User: I'd like to learn what improves a binder against L-dopachrome isomerase from Bacteria. The binder is a 66-residue minibinder, and it covers a patch made mostly of loops, with a short stretch of helix beside them.
Target sequence: MPFVRLETSATLTDDVRRKLCASLSQAAAKGLGKPEQYVMTSVIPSVMSMSGTPAPAAFVDLRSIGGLSPAVNRALAKAIGGIVQETLNIPGERIFLNFTDVSGTNWGWQGSTLG
Starting binder sequence: SLRRMERAAEQMLRDYEAVFLRKAREAARSEEGPEEQYQRARRNYLLARRLLRRFLARVRAAIRAQ

Here is the predicted structure of the unmutated complex.
Amino acid sequence: MPFVRLETSATLTDDVRRKLCASLSQAAAKGLGKPEQYVMTSVIPSVMSMSGTPAPAAFVDLRSIGGLSPAVNRALAKAIGGIVQETLNIPGERIFLNFTDVSGTNWGWQGSTLG
Amino acid sequence: SLRRMERAAEQMLRDYEAVFLRKAREAARSEEGPEEQYQRARRNYLLARRLLRRFLARVRAAIRAQ
Repeated sequence: MPFVRLETSATLTDDVRRKLCASLSQAAAKGLGKPEQYVMTSVIPSVMSMSGTPAPAAFVDLRSIGGLSPAVNRALAKAIGGIVQETLNIPGERIFLNFTDVSGTNWGWQGSTLG
Repeated sequence: SLRRMERAAEQMLRDYEAVFLRKAREAARSEEGPEEQYQRARRNYLLARRLLRRFLARVRAAIRAQ
């Protein structure tokens, strides 16, 4: 069960939001080796500061029940970071990603948990 | 309903299995690390299968208690 949330201060049109939701979903499913049907993506406009400046920035919060490792995380950072940089025209140094491994017991679904 | 929960979990298990089988076939044709790619896909599937089987066991026990 992967969830990917992108927060950014870059301008988001409807077309850009849809493109990001789709490409992030595909990249997460591919990088984690999980069915895309159960990937959720969210793209949120935010007021952001990094290095004391409001220049465009992005933060990616990726959560998954397993499937994470140093090698997988590096590959996901490359793939997802590239999508964000290319689509939003944000310099790579202003894009950070976080990868959180989640126990199934901490993942709610259908009024229960997956653990 | 509990039966809807059961059907959804059974479908998710089938979907994870389908991805594993596809990834396993792709690993068999890969020139770069075919054993590592296969084992990664297998671990992902076995984790999901364990979790979904536990979920199904709880749902099925609840159905029997009705």
What does the binder meet there?

Expert: Two target stretches matter most. One runs from Lys30 to Tyr38, with Met1 close by; the other runs from Trp109 to Gly115. Binder helix 1 lays Met5, Ala8, Ala9 and Met12 against Trp109 or Gln110, and Met12 also touches target Met1 and Tyr38. Asp15 hydrogen-bonds to Tyr38, while Tyr16 and Val19 cover Lys34 and Pro35. On helix 2, Asn44 and Arg58 hydrogen-bond to target backbone, Leu51 meets Leu114, and Phe55 meets Trp109. Structures and outcomes alike are computed, not measured: each candidate is ranked by how a structure prediction model scores its interface. This starting design is the first parent.

User: Take binder Arg40 to Phe, on helix 2. What happens?

Expert: Computed binding stays level, so the parent is kept. Arg40 only grazes target Val72; Phe40 rests on Leu32 as well as Val72. The added nonpolar contact brings no predicted gain by itself.

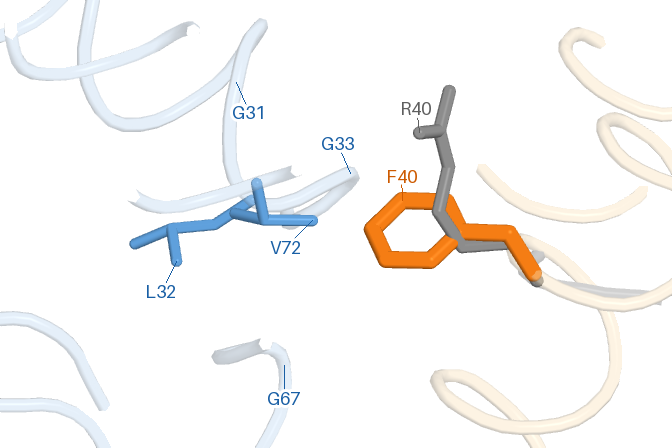
Binder Arg40 to Phe near target Leu32 and Val72, with the old side chain gray, the new one orange and target residues blue. Only one of the repeated predictions is pictured each time, with dashes for its possible hydrogen bonds; only those that persist from model to model count as bonds in the text.

User: And Met12 to Lys together with Arg40 to Phe?

Expert: This candidate ranks far worse, and the parent stays. Arg40 to Phe alone is neutral, so the fall points to Lys12. Met12 sits among Met1, Tyr38 and Trp109, a largely nonpolar setting that probably suits a charged side chain poorly. The model settles on no reliable placement for the candidate, so its new contacts can't be read.

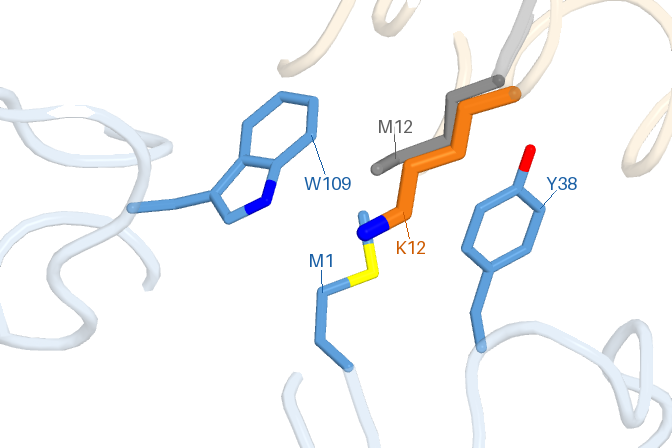
Binder Met12 to Lys beside target Met1, Tyr38 and Trp109.

User: What if Ala9, on helix 1, is swapped to Gly?

Expert: The model sees next to no difference, and the parent is unchanged. Gly9 has no side chain and makes only slight contact with Trp109, where Ala9 sat firmly. Phe55 picks up contact with Gln110, which may offset the loss.

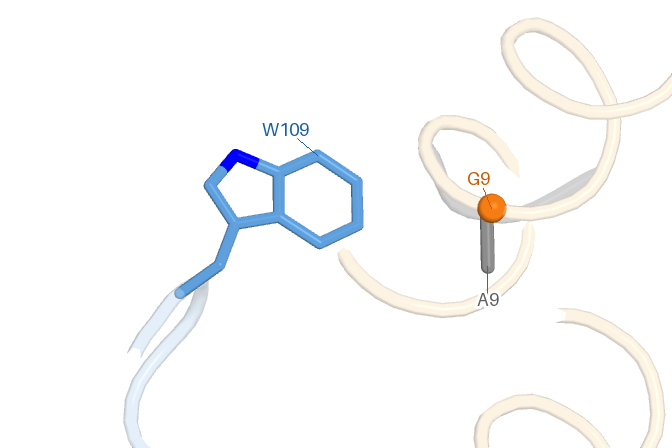
Binder Ala9 to Gly facing target Trp109.

User: Next, two helix 1 swaps at once: Ala8 to Tyr and Tyr16 to Ser.

Expert: The pair is predicted to impair binding severely, so neither is kept. Ala8 is a small residue against Trp109; Tyr16 covers Lys34 and Pro35 and hydrogen-bonds to the backbone of Met1. Ser16 is too small to offer the same cover, but Tyr8 could be equally at fault. The predicted pose is too uncertain to tell.

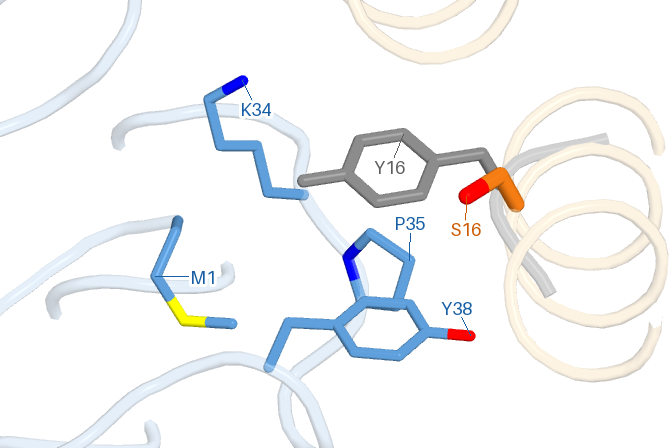
Binder Tyr16 to Ser near target Met1, Lys34, Pro35 and Tyr38.

User: How about four swaps: Met5 to Tyr, Ala8 to Leu, Ala9 to Phe and Leu51 to Gln?

Expert: Much less likely to bind, by the model; the parent stands. The first three alter the helix 1 face over Trp109 and Gln110, and the fourth puts a polar side chain where Leu51 meets Leu114. With no dependable pose and four changes together, the blame can't be assigned.

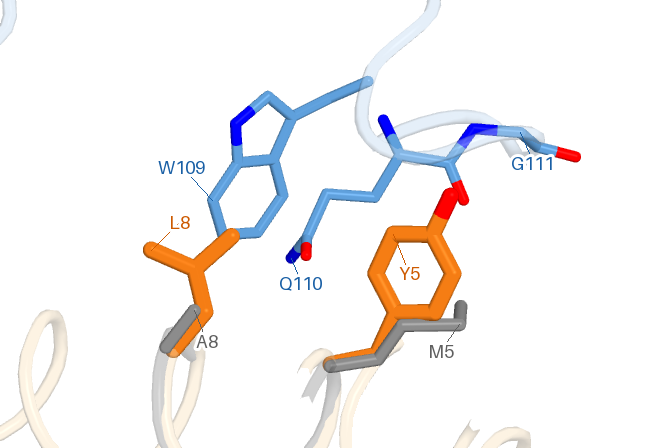
Binder Met5 to Tyr and Ala8 to Leu, laid onto the earlier design's pose, near target Trp109 and Gln110.

User: Then Leu47 to Gln with Phe55 to Tyr, both on helix 2?

Expert: The ranking hardly moves, and the parent remains. Position 47 has only light contact near Ile65 and Gly66 with either residue. Tyr55 keeps Phe55's contact with Trp109 and adds a hydrogen bond to Gln110, presumably because it is still aromatic but now carries a hydroxyl. That extra bond earns no visible gain here.

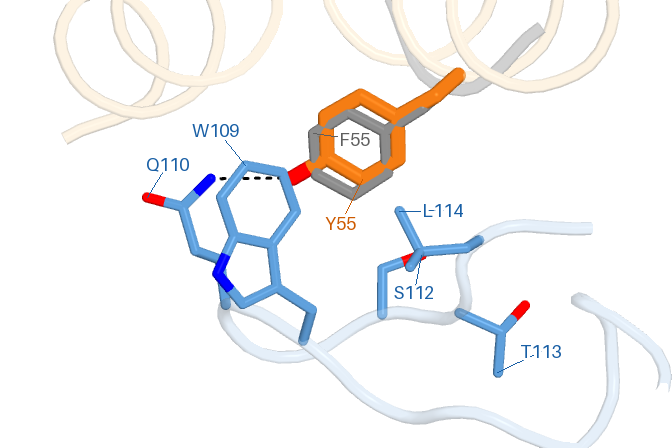
Binder Phe55 to Tyr near target Trp109 and Gln110.

User: What does Ala41 to Tyr do, also on helix 2?

Expert: It ranks better and becomes the new parent. Ala41 has no steady target contact, whereas Tyr41 reaches Gly33 and Lys34. A larger aromatic side chain probably fills space that Ala leaves open. There is a cost: Tyr16 loses its hydrogen bond to Met1's backbone, though it gains contact with Tyr38, and Leu51 loses its firm contact with Leu114.

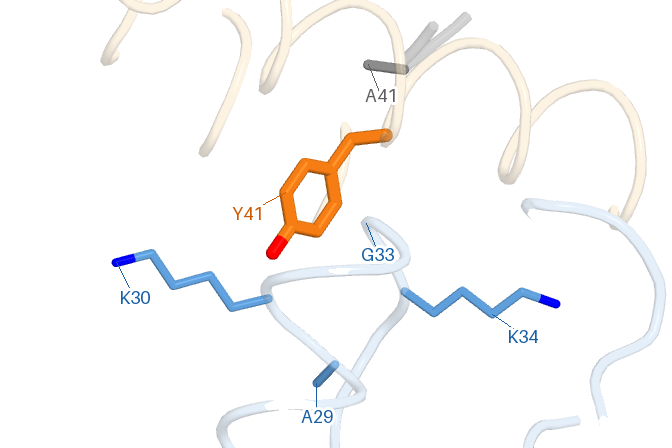
Binder Ala41 to Tyr beside target Gly33 and Lys34.

User: On that parent, try Tyr16 to Asn, Arg40 to Phe, Ala57 to Glu and Arg58 to Lys.

Expert: Computed binding drops sharply, and all four are dropped. Tyr16 was covering Pro35 and Tyr38, and Arg58 was hydrogen-bonding to the backbone of Thr113 and Gly115; Ala57 had no steady contact. Asn16 gives up an aromatic surface, a plausible weakness, but the swaps aren't separated and the pose is unclear.

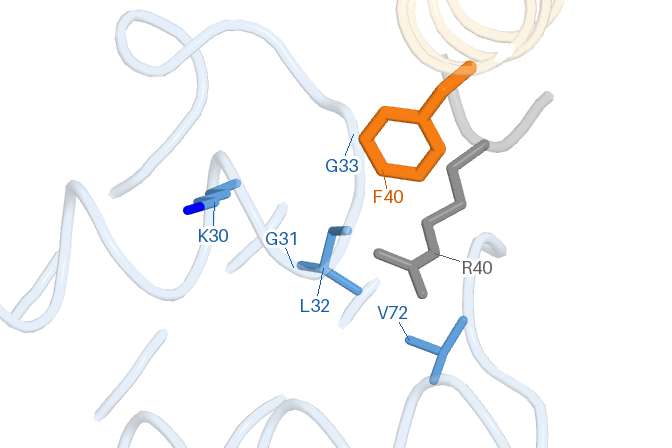
Binder Arg40 to Phe near target Leu32, Gly33 and Val72.

User: And Asp15 to Tyr with Leu51 to Phe?

Expert: Far worse again, by the model, with the parent retained. Asp15 hydrogen-bonds to Tyr38, and Tyr15 loses the negative charge that may help there. Leu51 has only light contacts around Ile65, Leu114 and Gly115. Either swap, or both, could be responsible.

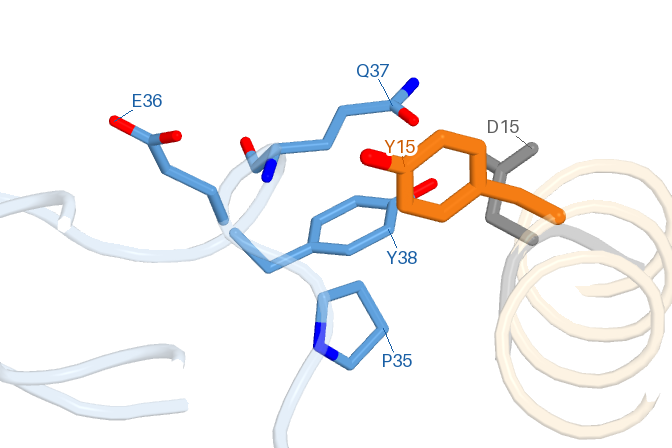
Binder Asp15 to Tyr, laid onto the earlier design's pose, near target Gln37 and Tyr38.

User: Now Met12 to Lys with Phe55 to Asn.

Expert: This pair is predicted to impair binding badly, so the parent holds. Lys12 puts a charge among Met1, Tyr38 and Trp109, the same problem suspected earlier. Asn55 also replaces an aromatic residue that lies on Trp109, but its share of the damage is unknown.

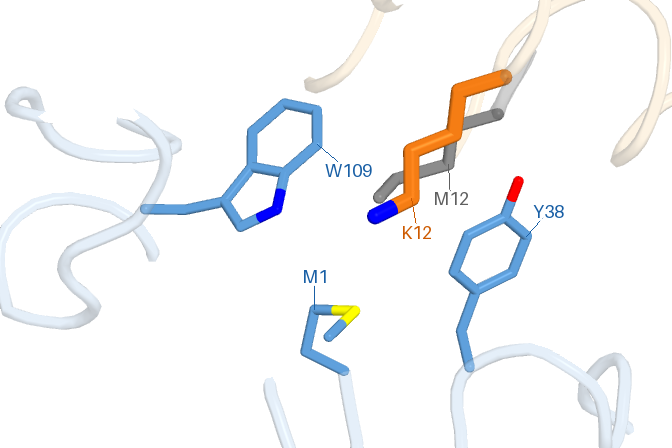
Binder Met12 to Lys, laid onto the earlier design's pose, near target Met1, Tyr38 and Trp109.

User: Does Gln11 to Asn with Leu51 to Arg fare differently from the parent?

Expert: Yes, it ranks far below the parent, which is kept. Gln11 and Leu51 both make only light target contacts, so the contacts don't account for so large a fall. A charged Arg51 near Ile65 and Leu114 is a possible culprit, not an isolated one.

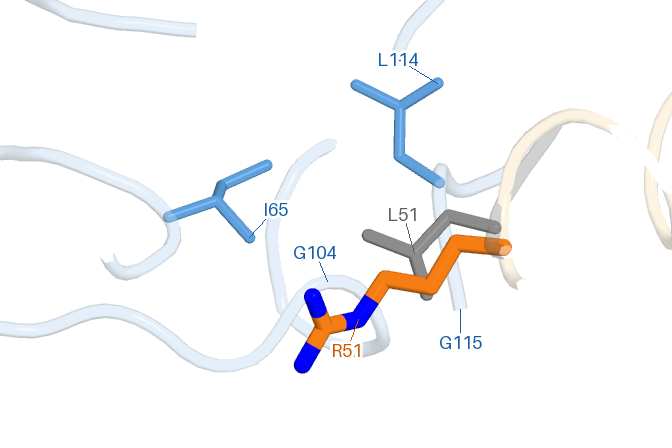
Binder Leu51 to Arg near target Ile65, Leu114 and Gly115.

User: What about Met12 to Gln and Val19 to Asn on helix 1?

Expert: Computed binding goes down steeply, and neither swap is carried forward. Both replace nonpolar side chains with polar ones: Met12 among Met1, Tyr38 and Trp109, and Val19 against Pro35. That loss of nonpolar surface is a likely reason, though the two effects can't be divided.

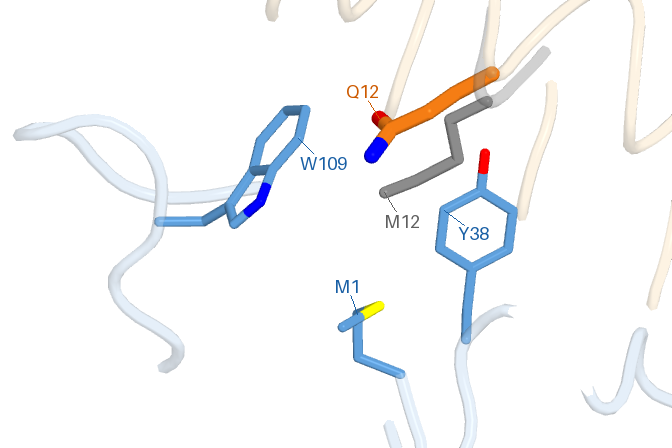
Binder Met12 to Gln, laid onto the earlier design's pose, near target Met1, Tyr38 and Trp109.

User: Try the same helix with Met5 to Arg and Val19 to Phe.

Expert: The pair is more likely to bind, by the model, and both swaps enter the new parent. Arg5 still touches Gln110 and now hydrogen-bonds to its backbone. Phe19 spreads from Pro35 onto Gly33 and Lys34, as its larger surface would allow. Nearby, Arg40 gains a hydrogen bond to Leu32's backbone and Leu51 regains Leu114, while Tyr41 lets go of Lys34. The gain belongs to the pair.

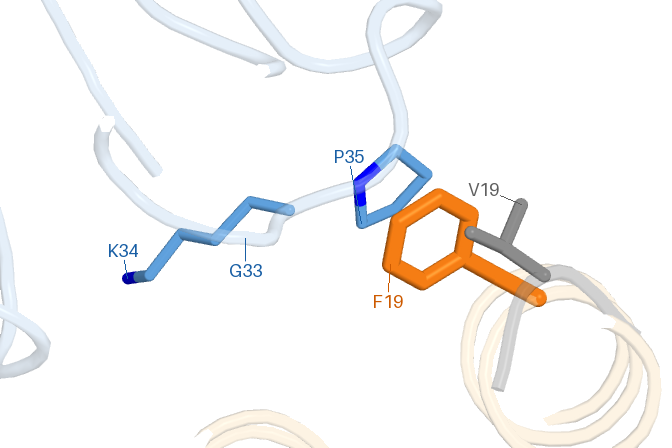
Binder Val19 to Phe near target Gly33, Lys34 and Pro35.

User: Next come Ala9 to Phe, Tyr16 to Trp, Arg40 to Phe and Phe55 to Lys.

Expert: Together they are predicted to improve binding, and all four join the parent. Phe9 touches Leu114 as well as Trp109. Trp16 covers Lys34 and Pro35, giving up Tyr38. Phe40 trades hydrogen bonds to the backbone of Gly31 and Leu32 for contact with Leu32 and Gly33. Lys55 leaves Trp109 and hydrogen-bonds to Ser112 and to Thr113's backbone, a polar role that suits an amine. Which swap matters most is not resolved.

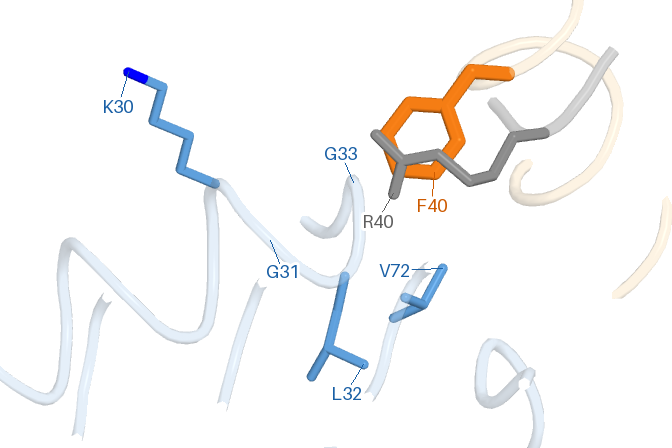
Binder Arg40 to Phe near target Gly31, Leu32 and Gly33.

User: From there, Phe9 to Asp and Phe19 to Trp?

Expert: It ranks far worse, so the parent stays as it is. Asp9 keeps only a faint touch on Trp109 and loses Leu114, as expected when a small charged residue replaces an aromatic one. Trp19 holds the same neighbors as Phe19: Gly33, Lys34 and Pro35. Lys55 also loses its hydrogen bond to Ser112.

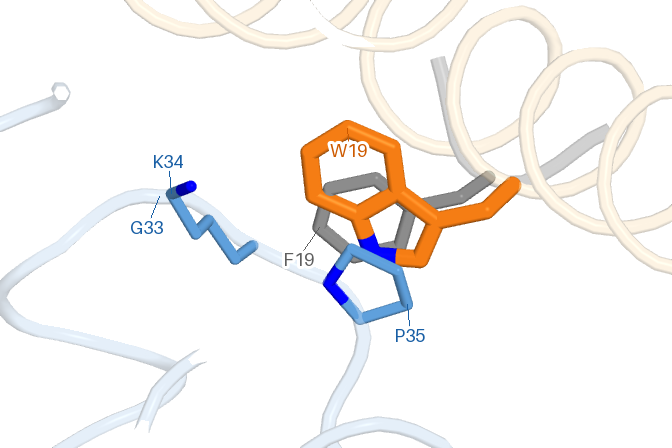
Binder Phe19 to Trp near target Gly33, Lys34 and Pro35.

User: And Phe19 to Tyr, Phe40 to Met, Tyr41 to Trp and Leu51 to Ala?

Expert: Binding is predicted to suffer heavily, and none of the four is kept. They change the cover over Leu32 to Pro35, and Ala51 shortens the side chain that meets Leu114. A smaller nonpolar surface at 51 may hurt, but without a trustworthy pose no single swap can be blamed.

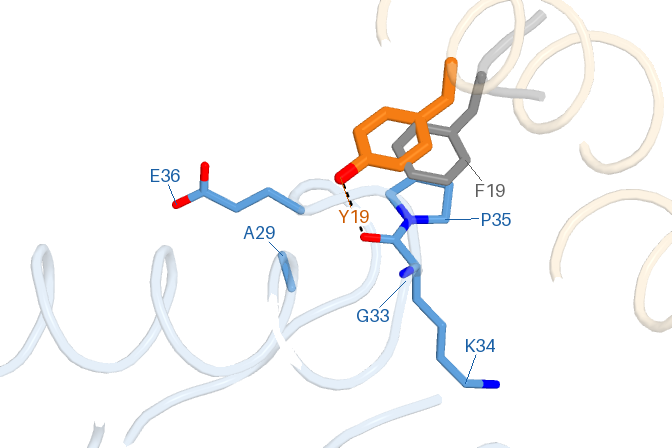
Binder Phe19 to Tyr near target Gly33, Lys34 and Pro35.

User: What does Phe19 to Trp do alone?

Expert: It ranks worse, though not drastically, and Phe19 stays in the parent. Trp19 still touches Gly33, Lys34 and Pro35, so its own contacts don't explain the drop. Elsewhere, Phe9 and Met12 lose Leu114 and Ala8 loses Gln110, which may contribute. Since this swap with Asp9 fell much further, Asp9 appears harmful in its own right.

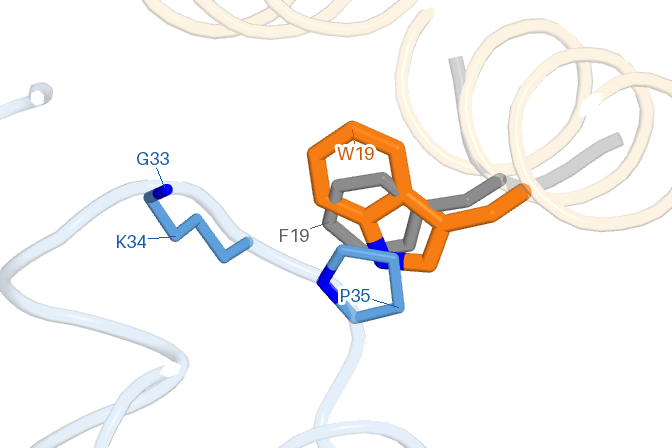
Binder Phe19 to Trp, without other swaps, near target Gly33, Lys34 and Pro35.

User: Consider Glu31 to Gly, in the loop between the helices, with Asn44 to Pro on helix 2.

Expert: No real change in computed binding, so the parent is kept. Position 31 has no steady target contact before or after. Pro44 can't keep Asn44's side-chain hydrogen bond to Leu32's backbone, but it sits against Gly33 instead. Leu47 gains Gly66 while Leu51 loses Leu114.

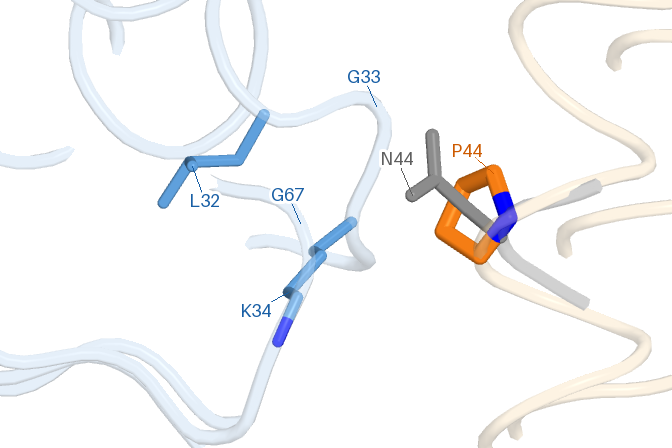
Binder Asn44 to Pro near target Leu32 and Gly33.

User: And Asn44 to Pro with Ile63 to Arg, both on helix 2?

Expert: This one ranks better, and both swaps are carried forward. Pro44 again exchanges the bond to Leu32 for contact with Gly33. Residue 63 has no steady target contact as Ile or as Arg, so the contacts don't explain what Arg63 might add. Asn44 to Pro was neutral beside Gly31, so the gain can't be pinned on it.

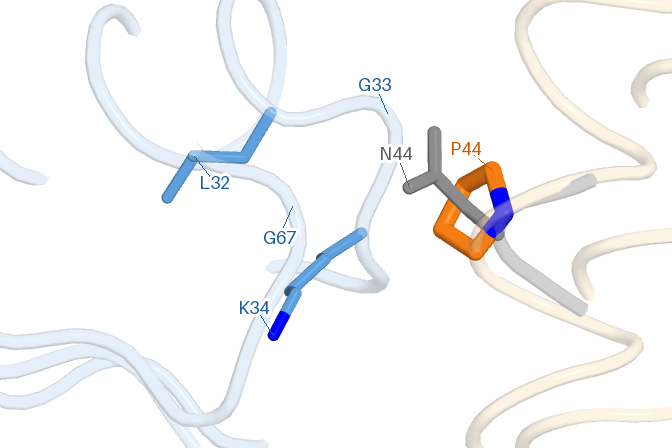
Binder Asn44 to Pro, made alongside Ile63 to Arg, near target Leu32 and Gly33.

User: Which design is best overall, and how does it compare with the start?

Expert: The last parent is the best, and the model ranks it far above the starting design, with a confidently predicted interface. Whether it truly binds is unknown.
Final binder sequence: SLRRRERAFEQMLRDWEAFFLRKAREAARSEEGPEEQYQFYRRPYLLARRLLRRKLARVRAARRAQ

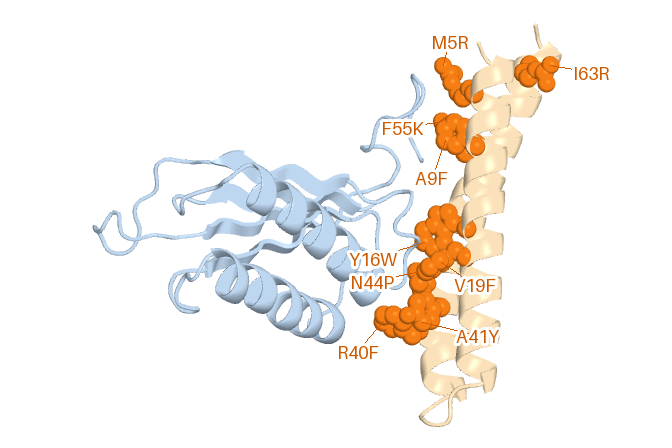
The whole final complex, with the target pale blue, the binder pale orange, and side chains that differ from the start shown as orange spheres.

User: So what does this target want from a binder?

Expert: The predictions favor a mostly nonpolar helix 1 with polar groups at chosen points. Position 12 gives the clearest warning: keep Met among Met1, Tyr38 and Trp109, and avoid Lys; Gln also appears in a failed pair. At 9, Phe covers Trp109 and Leu114 in the best design, yet it also appears in a failed group, so its neighbors may matter. Gly there was neutral on the starting design, while Asp looks harmful. Ala8 stays small against Trp109 and Gln110, and both larger replacements fell within failed groups.

Toward Lys34 and Pro35, an aromatic residue at 16 looks suitable, with Trp in the best design and Ser and Asn only in failures. Phe is the favored choice at 19; Trp alone is worse, so more bulk is not automatically better. On helix 2, Tyr41 has the cleanest support, as a single swap that reaches Gly33. Phe40 and Pro44 add nonpolar contact nearby, but each was neutral in one trial and part of a gain in another.

Polar side chains seem best placed where they can hydrogen-bond: Arg5 to the backbone of Gln110 and Gly111, Lys55 to Ser112 and Thr113's backbone, Arg58 to Gly115's backbone, and Asp15 to Gln37 and Tyr38. Leu51 is best left alone, cautiously, because every replacement sat in a failed group. Arg63 belongs to the best design, but its contribution is unexplained.